Mutating an antibody against a Blautia nucleotidyltransferase domain-containing protein

The target, a nucleotidyltransferase domain-containing protein from Blautia, or possibly one domain of it: MSKLMQDLIEEYVEAIKKIYGSHVRQIILYGSYARGDFRPDSDVDIMILVDMSDLELKAYAQQLSYMTYDFNMDNDLDIKPIAKSEEMESLF

The starting antibody Fv, numbered sequentially along each chain: VH: EVQLVESGGGLVKPGGSLKLSCAASGFTHPGPTESWVRQTPEKRLEWVAMIFVGRGTTYYPDSVKGRFTISRDNAKNTLYLQMSSLRSEDTAMYYCARITAKKGFIYWGQGTLVTVSS VL: DIQMTQSPASQSASLGESVTITCLASQTIGNNLAWYQQKPGKSPQLLIYAADNLADGVPSRFSGSGSGTKFSFKISSLQAEDFVSYYCQQSDDYPWTFGGGTKLEIK

Structure prediction before any mutation:
């Protein structure tokens, strides 16, 4: 993966952190970019694991979608984020 | 129609300074970066500066670092290259160019000539 | 810095022939390699990106191949307008660097 692409993905990661704040547990690159067999028309697949309930997660969905759309348009990218709840069980 | 137009080239003595401009028009969306690329009299192509359009981070090769400064005016959609401590080796045609992360340098201006001579 | 060694520096050929130009990278660059055409008095124009992808509007007689450190550029049926200069460029890491160029001349 080129240094320019790495720099842009890092910029996107920082934008994710601004949206979810301290709830971010992990941000994972997967798919063809993680394997190294991507092509110019490949999506950039990103999974976002956040420490919040499914209900809370829905409140962020539009903000993530609008930021991602703008970022993709501005940078000629096809980032496809998936946000998932990774809330620890409160059995304690 | 997209267009990049450079200006500000000319004849300057060694040790002198010159500021180049690149006006952009017709672009619907900014690219991630804007660059200056020069072509020497020997026809060698050299990338000499880049700026990230959003965050404003800049990069330079060692040959010009500390002597050249890239900047942009977002309101005017204009890119600049401030050149100082010019040397005869800096004589070149200077192009502004835009690259995308997926492709190479797609958009180039027509260039502006800088001649550094006694 | 990544050094790009382009060969040959010049090549003579006739109309309708095929030619191949090569670029060698001093380290692996994956497929982050572009090819440009430059007509006299004009700025470079992108022909090939990501080693083997034809840019929009580029005739199919142009092609690219390779990955890692060795790359090839081919013109399969030379037309009169093809006798100009060609450059490779790596986009893997900063500083972005160009090959020394190949001037294609009609026999």
């Amino acid at each position: 993966m080129s240094k320019l692409m790495q720099d842009l993905i890092e910029e996107y990661v920082e934008a994710i952190k601004k949206i979810y704040g301290s709830h971010v547990r992990q941000i994972i690159l997967y798919g063809s970019y993680a394997r190294g067999d991507f092509r110019p028309d490949s999506d950039v697949d990103i999974m976002i694991l956040v420490d919040m309930s499914d209900l809370e997660l829905k409140a962020y969905a539009q903000q993530l979608s609008y930021m991602t759309y703008d970022f993709n348009m501005d940078n000629d990218l096809d980032i496809k984020p998936i946000a998932k709840s990774e809330e620890m069980e409160s059995l304690f | 129609e997209v267009q990049l137009v450079e200006s500000g080239g000319g004849l300057v003595k060694p040790g002198g300074s010159l500021k180049l401009s690149c006006a952009a028009s017709g672009f619907t969306h900014p690219g991630p970066t804007e660059s200056w690329v020069r072509q020497t009299p020997e026809k060698r192509l050299e990338w000499v500066a880049m700026i990230f359009v959003g965050r404003g981070t800049t990069y330079y090769p060692d040959s010009v670092k500390g002597r050249f400064t890239i900047s942009r005016d977002n309101a005017k959609n204009t890119l600049y290259l401030q050149m100082s401590s010019l040397r005869s080796e800096d004589t070149a045609m200077y192009y502004c160019a835009r690259i995308t992360a997926k492709k190479g340098f797609i958009y180039w201006g027509q260039g502006t000539l800088v001649t550094v001579s006694s | 810095d990544i050094q790009m060694t382009q060969s040959p520096a010049s090549q003579s050929a006739s109309l309708g022939e095929s030619v191949t130009i090569t670029c060698l990278a001093s380290q692996t660059i994956g497929n982050n390699l572009a090819w440009y055409q430059q007509k006299p008095g004009k700025s470079p124009q992108l022909l090939i990106y990501a080693a083997d992808n034809l840019a929009d509007g580029v005739p199919s007689r142009f092609s690219g191949s390779g990955s890692g450190t060795k790359f090839s550029f081919k013109i399969s049926s030379l037309q009169a307008e093809d006798f100009v200069s060609y450059y490779c460029q790596q986009s893997d890491d900063y500083p972005w660097t160009f090959g020394g160029g190949t001037k294609l001349e009609i026999k």

All structures and effects described here were predicted by a structural model and remain unverified by experiment.

The first step changed T to R at position 57 and K to Y at position 103, both in the heavy chain. Neither old residue had a steady hold on the target. These mutations loosened the predicted grip, and the starting design remained the running best. Heavy-chain R57 lay against target D7, while heavy-chain Y103 only grazed target D76. The contacts did not explain the decline.

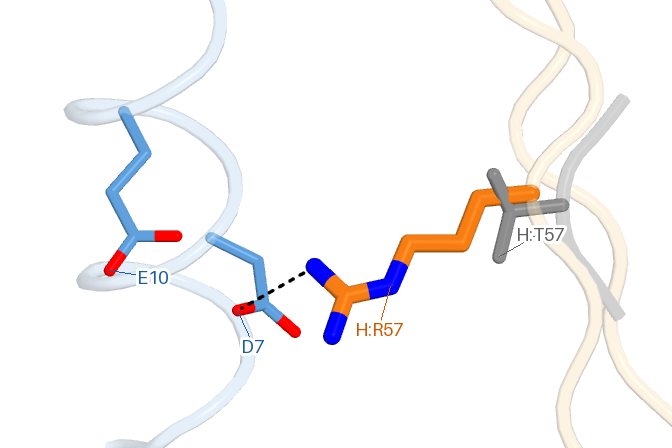
Heavy-chain T to R at position 57, with the old side chain in gray, the new one in orange, and target D7 and E10 in blue. In every panel, a dashed line is a polar contact in that particular model; only those that persist from model to model count as bonds in the text.

The second step changed S to K at position 91 and Y to P at position 94, in light-chain CDR-L3. S91 had brushed target S2, while Y94 had rested on target K3 and hydrogen-bonded to target D7. The model said the pair greatly weakened the interface, and it was discarded. No reliable pose emerged, so any reason is tentative, but proline lacks tyrosine's hydroxyl and constrains the backbone.

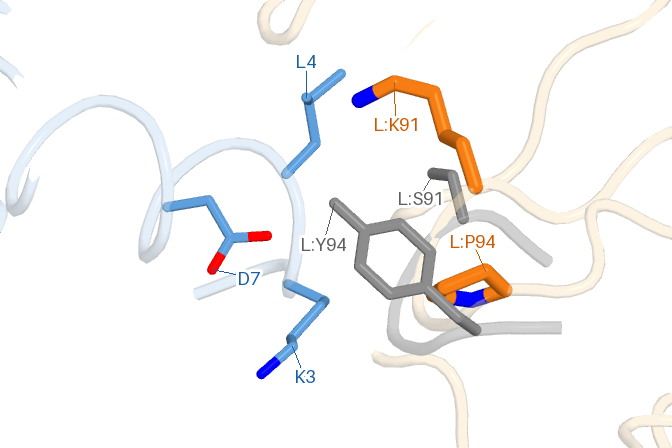
Light-chain Y to P at position 94 and S to K at position 91, with target K3, L4 and D7.

The third step changed G to Y at heavy-chain position 31, in CDR-H1, and D to E at light-chain position 92. The glycine had only skimmed target D74, and the aspartate had made a backbone-to-backbone hydrogen bond with target K3. With these mutations, the design likely ranked above the running best as a binder, and it took over that role. Heavy-chain Y31 spread across target M67, D70, F71 and D74, and its backbone bonded to D74 and N75. Light-chain E92 simply kept the existing bond, so the likelier source of the gain was the aromatic ring covering a partly hydrophobic helix surface.

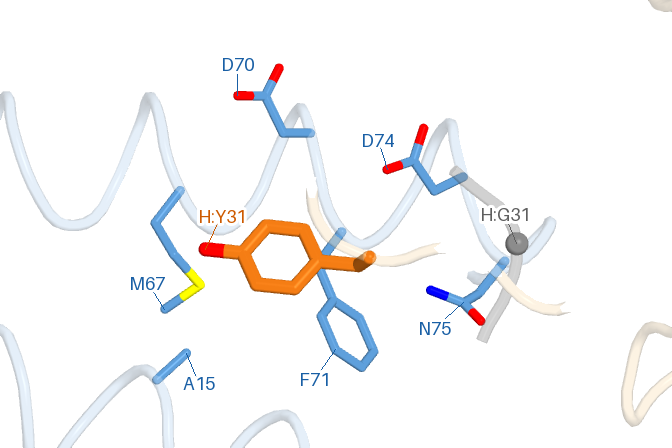
Heavy-chain G to Y at position 31, with target M67, D70, F71, D74 and N75.

The fourth step changed Y to R at heavy-chain position 59, in CDR-H2, and E to M at light-chain position 92. The tyrosine had touched and hydrogen-bonded to target D7, and the glutamate had held the backbone bond to target K3. Versus the running best, the variant was predicted to bind worse and was dropped. That backbone bond survived, and heavy-chain R59 formed a salt bridge with target D7, but heavy-chain R55 lost its own bridge to D7. The two arginines may have competed for one carboxylate.

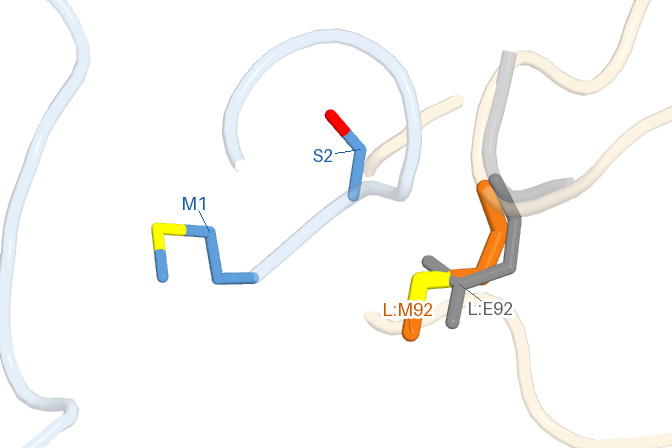
Light-chain E to M at position 92, with target M1 and S2.

The fifth step changed Y to G at heavy-chain position 31 and D to E at light-chain position 93. The tyrosine had covered the target's M67 and F71 patch, while the aspartate had hardly reached target K3. Should the binder carry both, the model predicted, its affinity would fall, so neither was kept. Light-chain E93 remained peripheral, and heavy-chain G31 left the patch bare, which supported the ring as the source of the earlier gain.

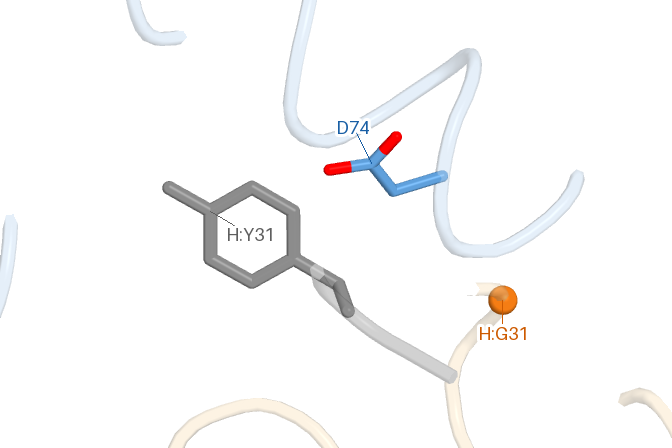
Heavy-chain Y to G at position 31, with target D74.

The sixth step changed P to A at position 30 and R to K at position 55, both in the heavy chain. P30 had leaned on target D70. R55, in CDR-H2, had formed salt bridges with target D7, E10 and E11 and lain against E14. This variant was one to drop, with worse predicted binding. Heavy-chain A30 merely grazed target D74, K55 retained only packing on target E11, and Y31 slipped off its patch. Lysine kept the charge, but probably could not span several acidic residues as arginine's broad guanidinium group had.

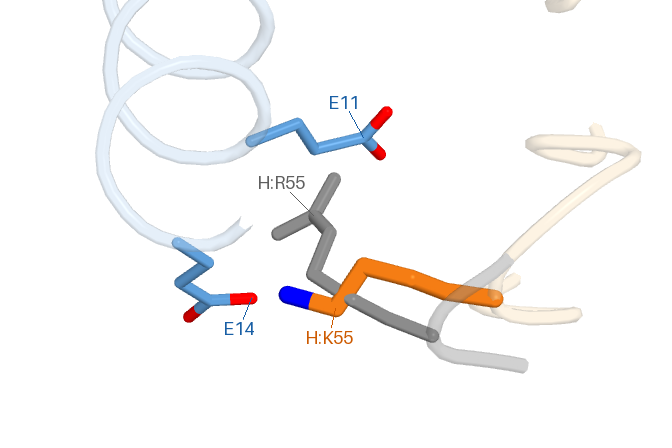
Heavy-chain R to K at position 55, with target E11 and E14.

The seventh step changed R to Y at heavy-chain position 55 and E to T at light-chain position 92, residues that had held the target's acidic cluster and K3 backbone, respectively. The predicted grip was thereby loosened greatly, and the running best stood. Light-chain T92 preserved the backbone bond. Heavy-chain Y55 rested on target E11 but had no charge for salt bridges, and heavy-chain Y31 again lost packing. This also suggested a need for arginine, although neither replacement was tested alone.

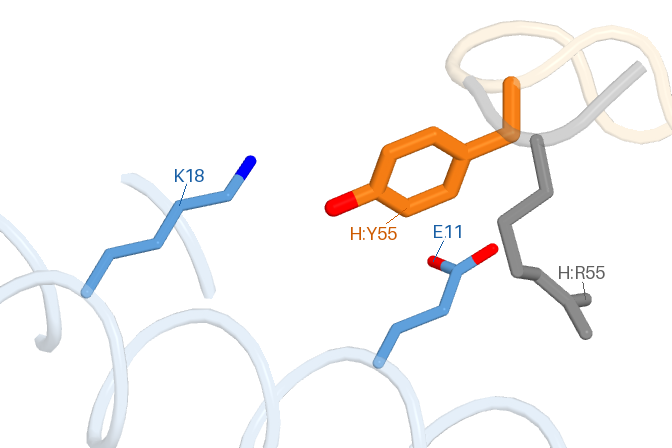
Heavy-chain R to Y at position 55, with target E11 and K18.

The eighth step changed Y to A at position 31 and I to Y at position 99, both in the heavy chain. Y31 had covered target M67 and F71, and I99, in CDR-H3, had touched target L4. The model said the pair weakened the interface, and it was set aside. Heavy-chain Y99 still met target L4, but A31 only brushed target D74. Like glycine, alanine seemed too small to cover the patch.

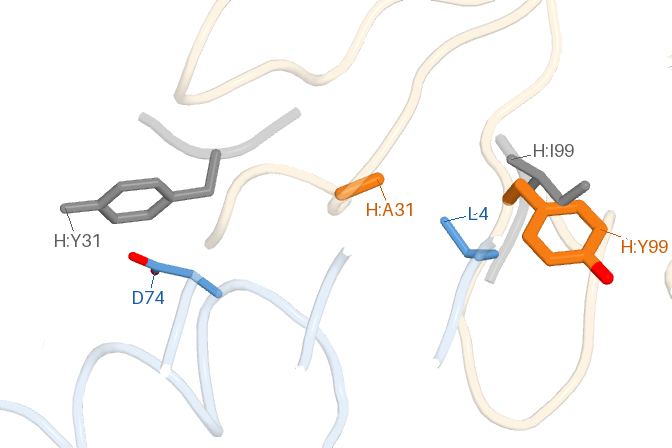
Heavy-chain Y to A at position 31 and I to Y at position 99, with target L4 and D74.

The ninth step changed F to Y at position 52 and K to A at position 103, both in the heavy chain. F52, in CDR-H2, had nestled against target L4, D7, L8 and E11, and K103 by now formed a salt bridge with target D76. With these mutations, the binder likely ranked far below the running best, which was retained. Heavy-chain Y52 gained a hydrogen bond to target D7 but left L8 and E11, while heavy-chain A103 lost the bridge. Either a hydroxyl shifting the ring off a hydrophobic surface or the missing charge could have been responsible.

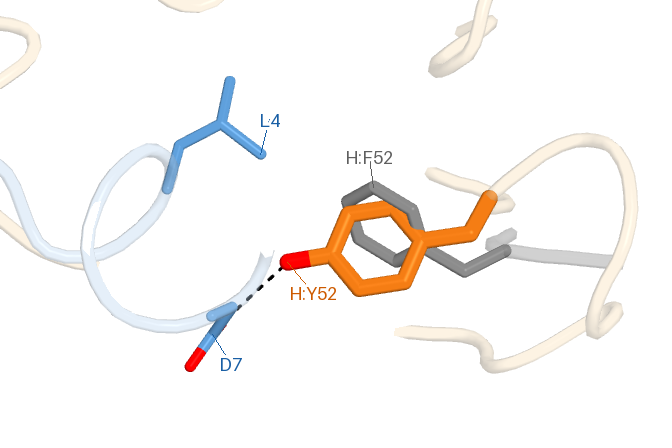
Heavy-chain F to Y at position 52, with target L4 and D7.

The tenth step changed Y to N at heavy-chain position 59 and E to Y at light-chain position 92, whose old residues had bonded to target D7 and the target K3 backbone, respectively. Versus the running best, predicted binding was far worse, and the pair was rejected. Heavy-chain N59 made no steady contact, and light-chain Y92 kept the backbone bond. Heavy-chain Y31 also lost packing on target M67 and D70, hinting at a wider shift that could not be assigned to either mutation.

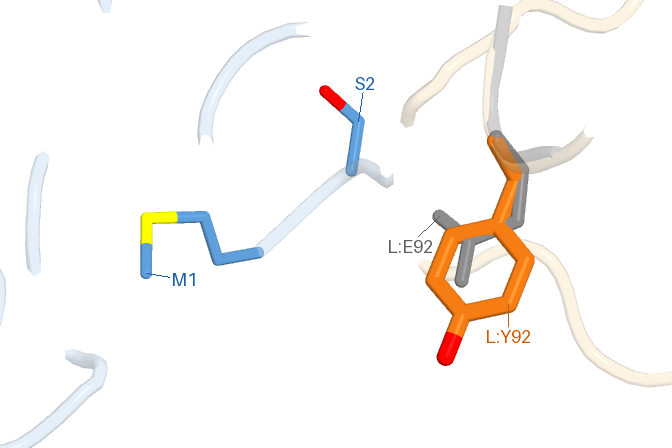
Light-chain E to Y at position 92, with target M1 and S2.

The eleventh step changed P to A at position 32 and T to V at position 33, in heavy-chain CDR-H1. P32 had only skimmed target D74, and T33 target L8, D74 and N75. With both in place, affinity was expected to rise, and this design became the running best. The new side chains also touched lightly, but heavy-chain T100 gained packing on target N75 and light-chain Y94 on target L4, while some CDR-H2 hydrogen bonds disappeared. The contacts gave no clear explanation. Removing proline may have let the loop settle, or valine may have suited the nearby target L8.

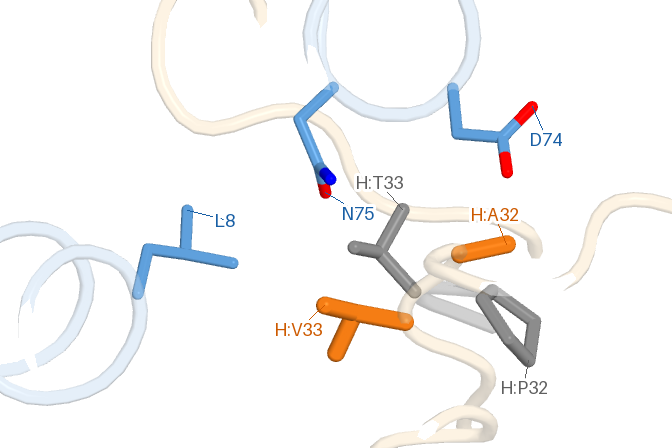
Heavy-chain T to V at position 33 and P to A at position 32, with target L8, D74 and N75.

The twelfth step changed F to N at heavy-chain position 52 and N to D at light-chain position 32. The phenylalanine had covered target L4, D7, L8 and E11, and the asparagine had grazed target S2. The variant was predicted to bind worse and was dropped. Light-chain D32 stayed marginal. Heavy-chain N52 traded the ring's packing for a hydrogen bond to target E11, and heavy-chain R55 lost its bridge there. As with tyrosine, a polar contact seemed a poor substitute for packing on target L8.

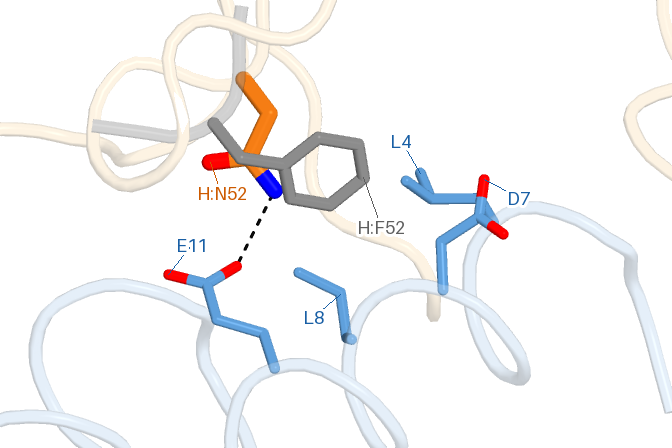
Heavy-chain F to N at position 52, with target L4, D7, L8 and E11.

The thirteenth step changed R to I at heavy-chain position 98 and Y to I at light-chain position 94. The arginine had hydrogen-bonded to the target D74 backbone, while the tyrosine had lain on target K3 and L4 and bonded to D7. The modelled grip was thereby loosened greatly, and both mutations were discarded. Neither isoleucine made steady contact, probably because it lacked the reach and hydrogen-bond donors of the old residues.

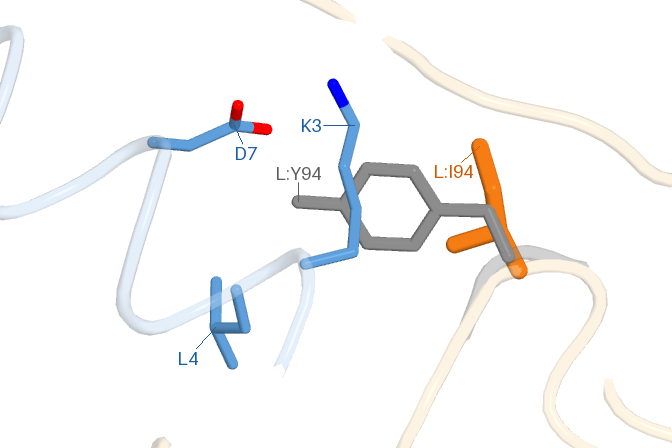
Light-chain Y to I at position 94, with target K3, L4 and D7.

The fourteenth step changed Y to W at position 31 and Y to N at position 59, both in the heavy chain. These tyrosines had covered the target's M67 and F71 patch and bonded to target D7, respectively. The model said the interface stayed about as strong, so the running best was unchanged. Heavy-chain W31 kept the patch and also reached target A15, while heavy-chain N59 again lost contact. Either the larger ring offset that loss, or position 59 mattered little and light-chain Y92 had caused more of the tenth step's decline.

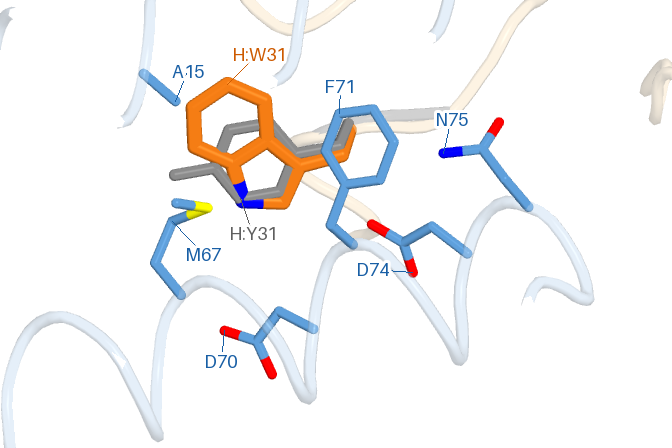
Heavy-chain Y to W at position 31, with target A15, M67, D70, F71, D74 and N75.

The fifteenth step changed V to D at heavy-chain position 33 and W to F at light-chain position 96. The valine had brushed target L8 and N75, and the tryptophan had rested on target L4. With these mutations, the binder likely ranked below the running best, and they were not kept. Light-chain F96 still met target L4, but heavy-chain D33 placed a negative charge near target E11. Repulsion was a plausible cause, even though heavy-chain R55 regained bonds to target D7.

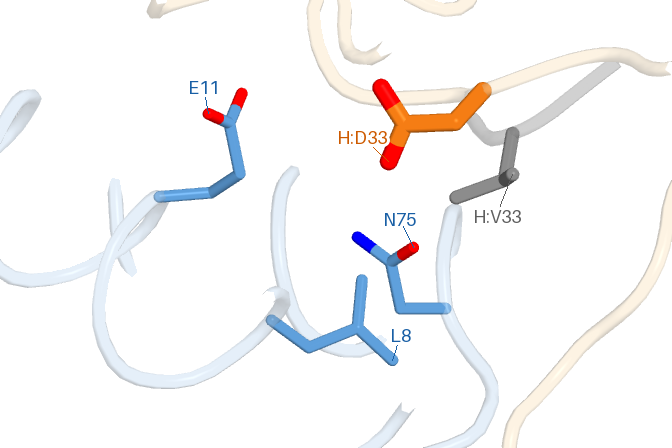
Heavy-chain V to D at position 33, with target L8, E11 and N75.

The sixteenth step changed T to S at heavy-chain position 100 and E to S at light-chain position 92. The threonine had packed against target N75 and D76, and the glutamate had bonded to the target K3 backbone. Versus the running best, the variant was predicted to bind about equally well and was not adopted. Heavy-chain S100 exchanged packing for a hydrogen bond to target D76, apparently an even trade. Light-chain S92 kept the bond to K3, which needed no particular side chain.

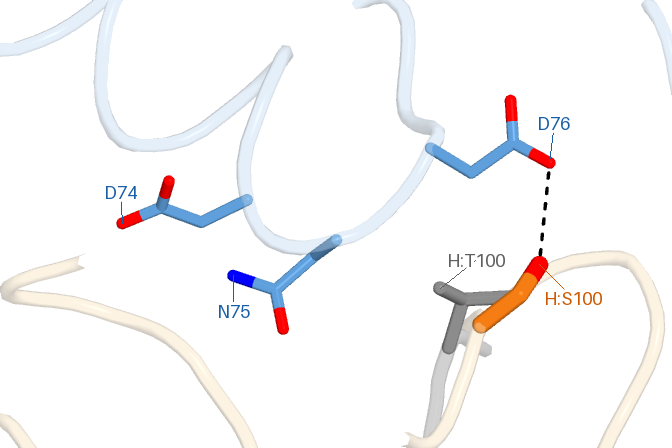
Heavy-chain T to S at position 100, with target D74, N75 and D76.

The best design overall came from the eleventh step and was predicted to bind far better than the start. It carried heavy-chain Y31, A32 and V33 and light-chain E92.

Its sequence: VH: EVQLVESGGGLVKPGGSLKLSCAASGFTHPYAVESWVRQTPEKRLEWVAMIFVGRGTTYYPDSVKGRFTISRDNAKNTLYLQMSSLRSEDTAMYYCARITAKKGFIYWGQGTLVTVSS VL: DIQMTQSPASQSASLGESVTITCLASQTIGNNLAWYQQKPGKSPQLLIYAADNLADGVPSRFSGSGSGTKFSFKISSLQAEDFVSYYCQQSEDYPWTFGGGTKLEIK

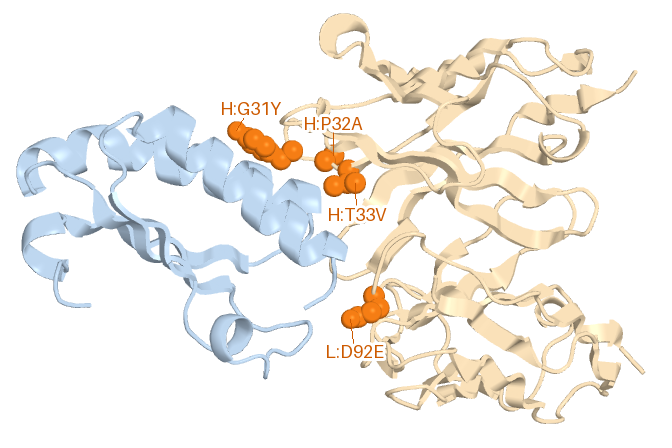
The final complex, with the target in pale blue, the binder in pale orange, and side chains that differ from the start as orange spheres.

Because mutations came in pairs, the lessons for single positions remain inferences. The predictions favored a large aromatic, tyrosine or tryptophan, at heavy-chain position 31 over target M67 and F71, followed by alanine and valine at positions 32 and 33. They favored heavy-chain F52 against target L4 and L8, and light-chain Y94 beside target K3, L4 and D7. The target's acidic surface appeared to suit well-placed positive residues: heavy-chain R55 at E11, R98 at the D74 backbone and K103 at D76. Light-chain position 92 bonded through its backbone and accepted serine, although methionine, threonine and tyrosine there appeared only in weaker designs.

The predictions disfavored small residues at heavy-chain position 31, polar replacements for heavy-chain F52, a negative charge near target E11, extra arginines around target D7, and the loss of heavy-chain R55 or light-chain Y94.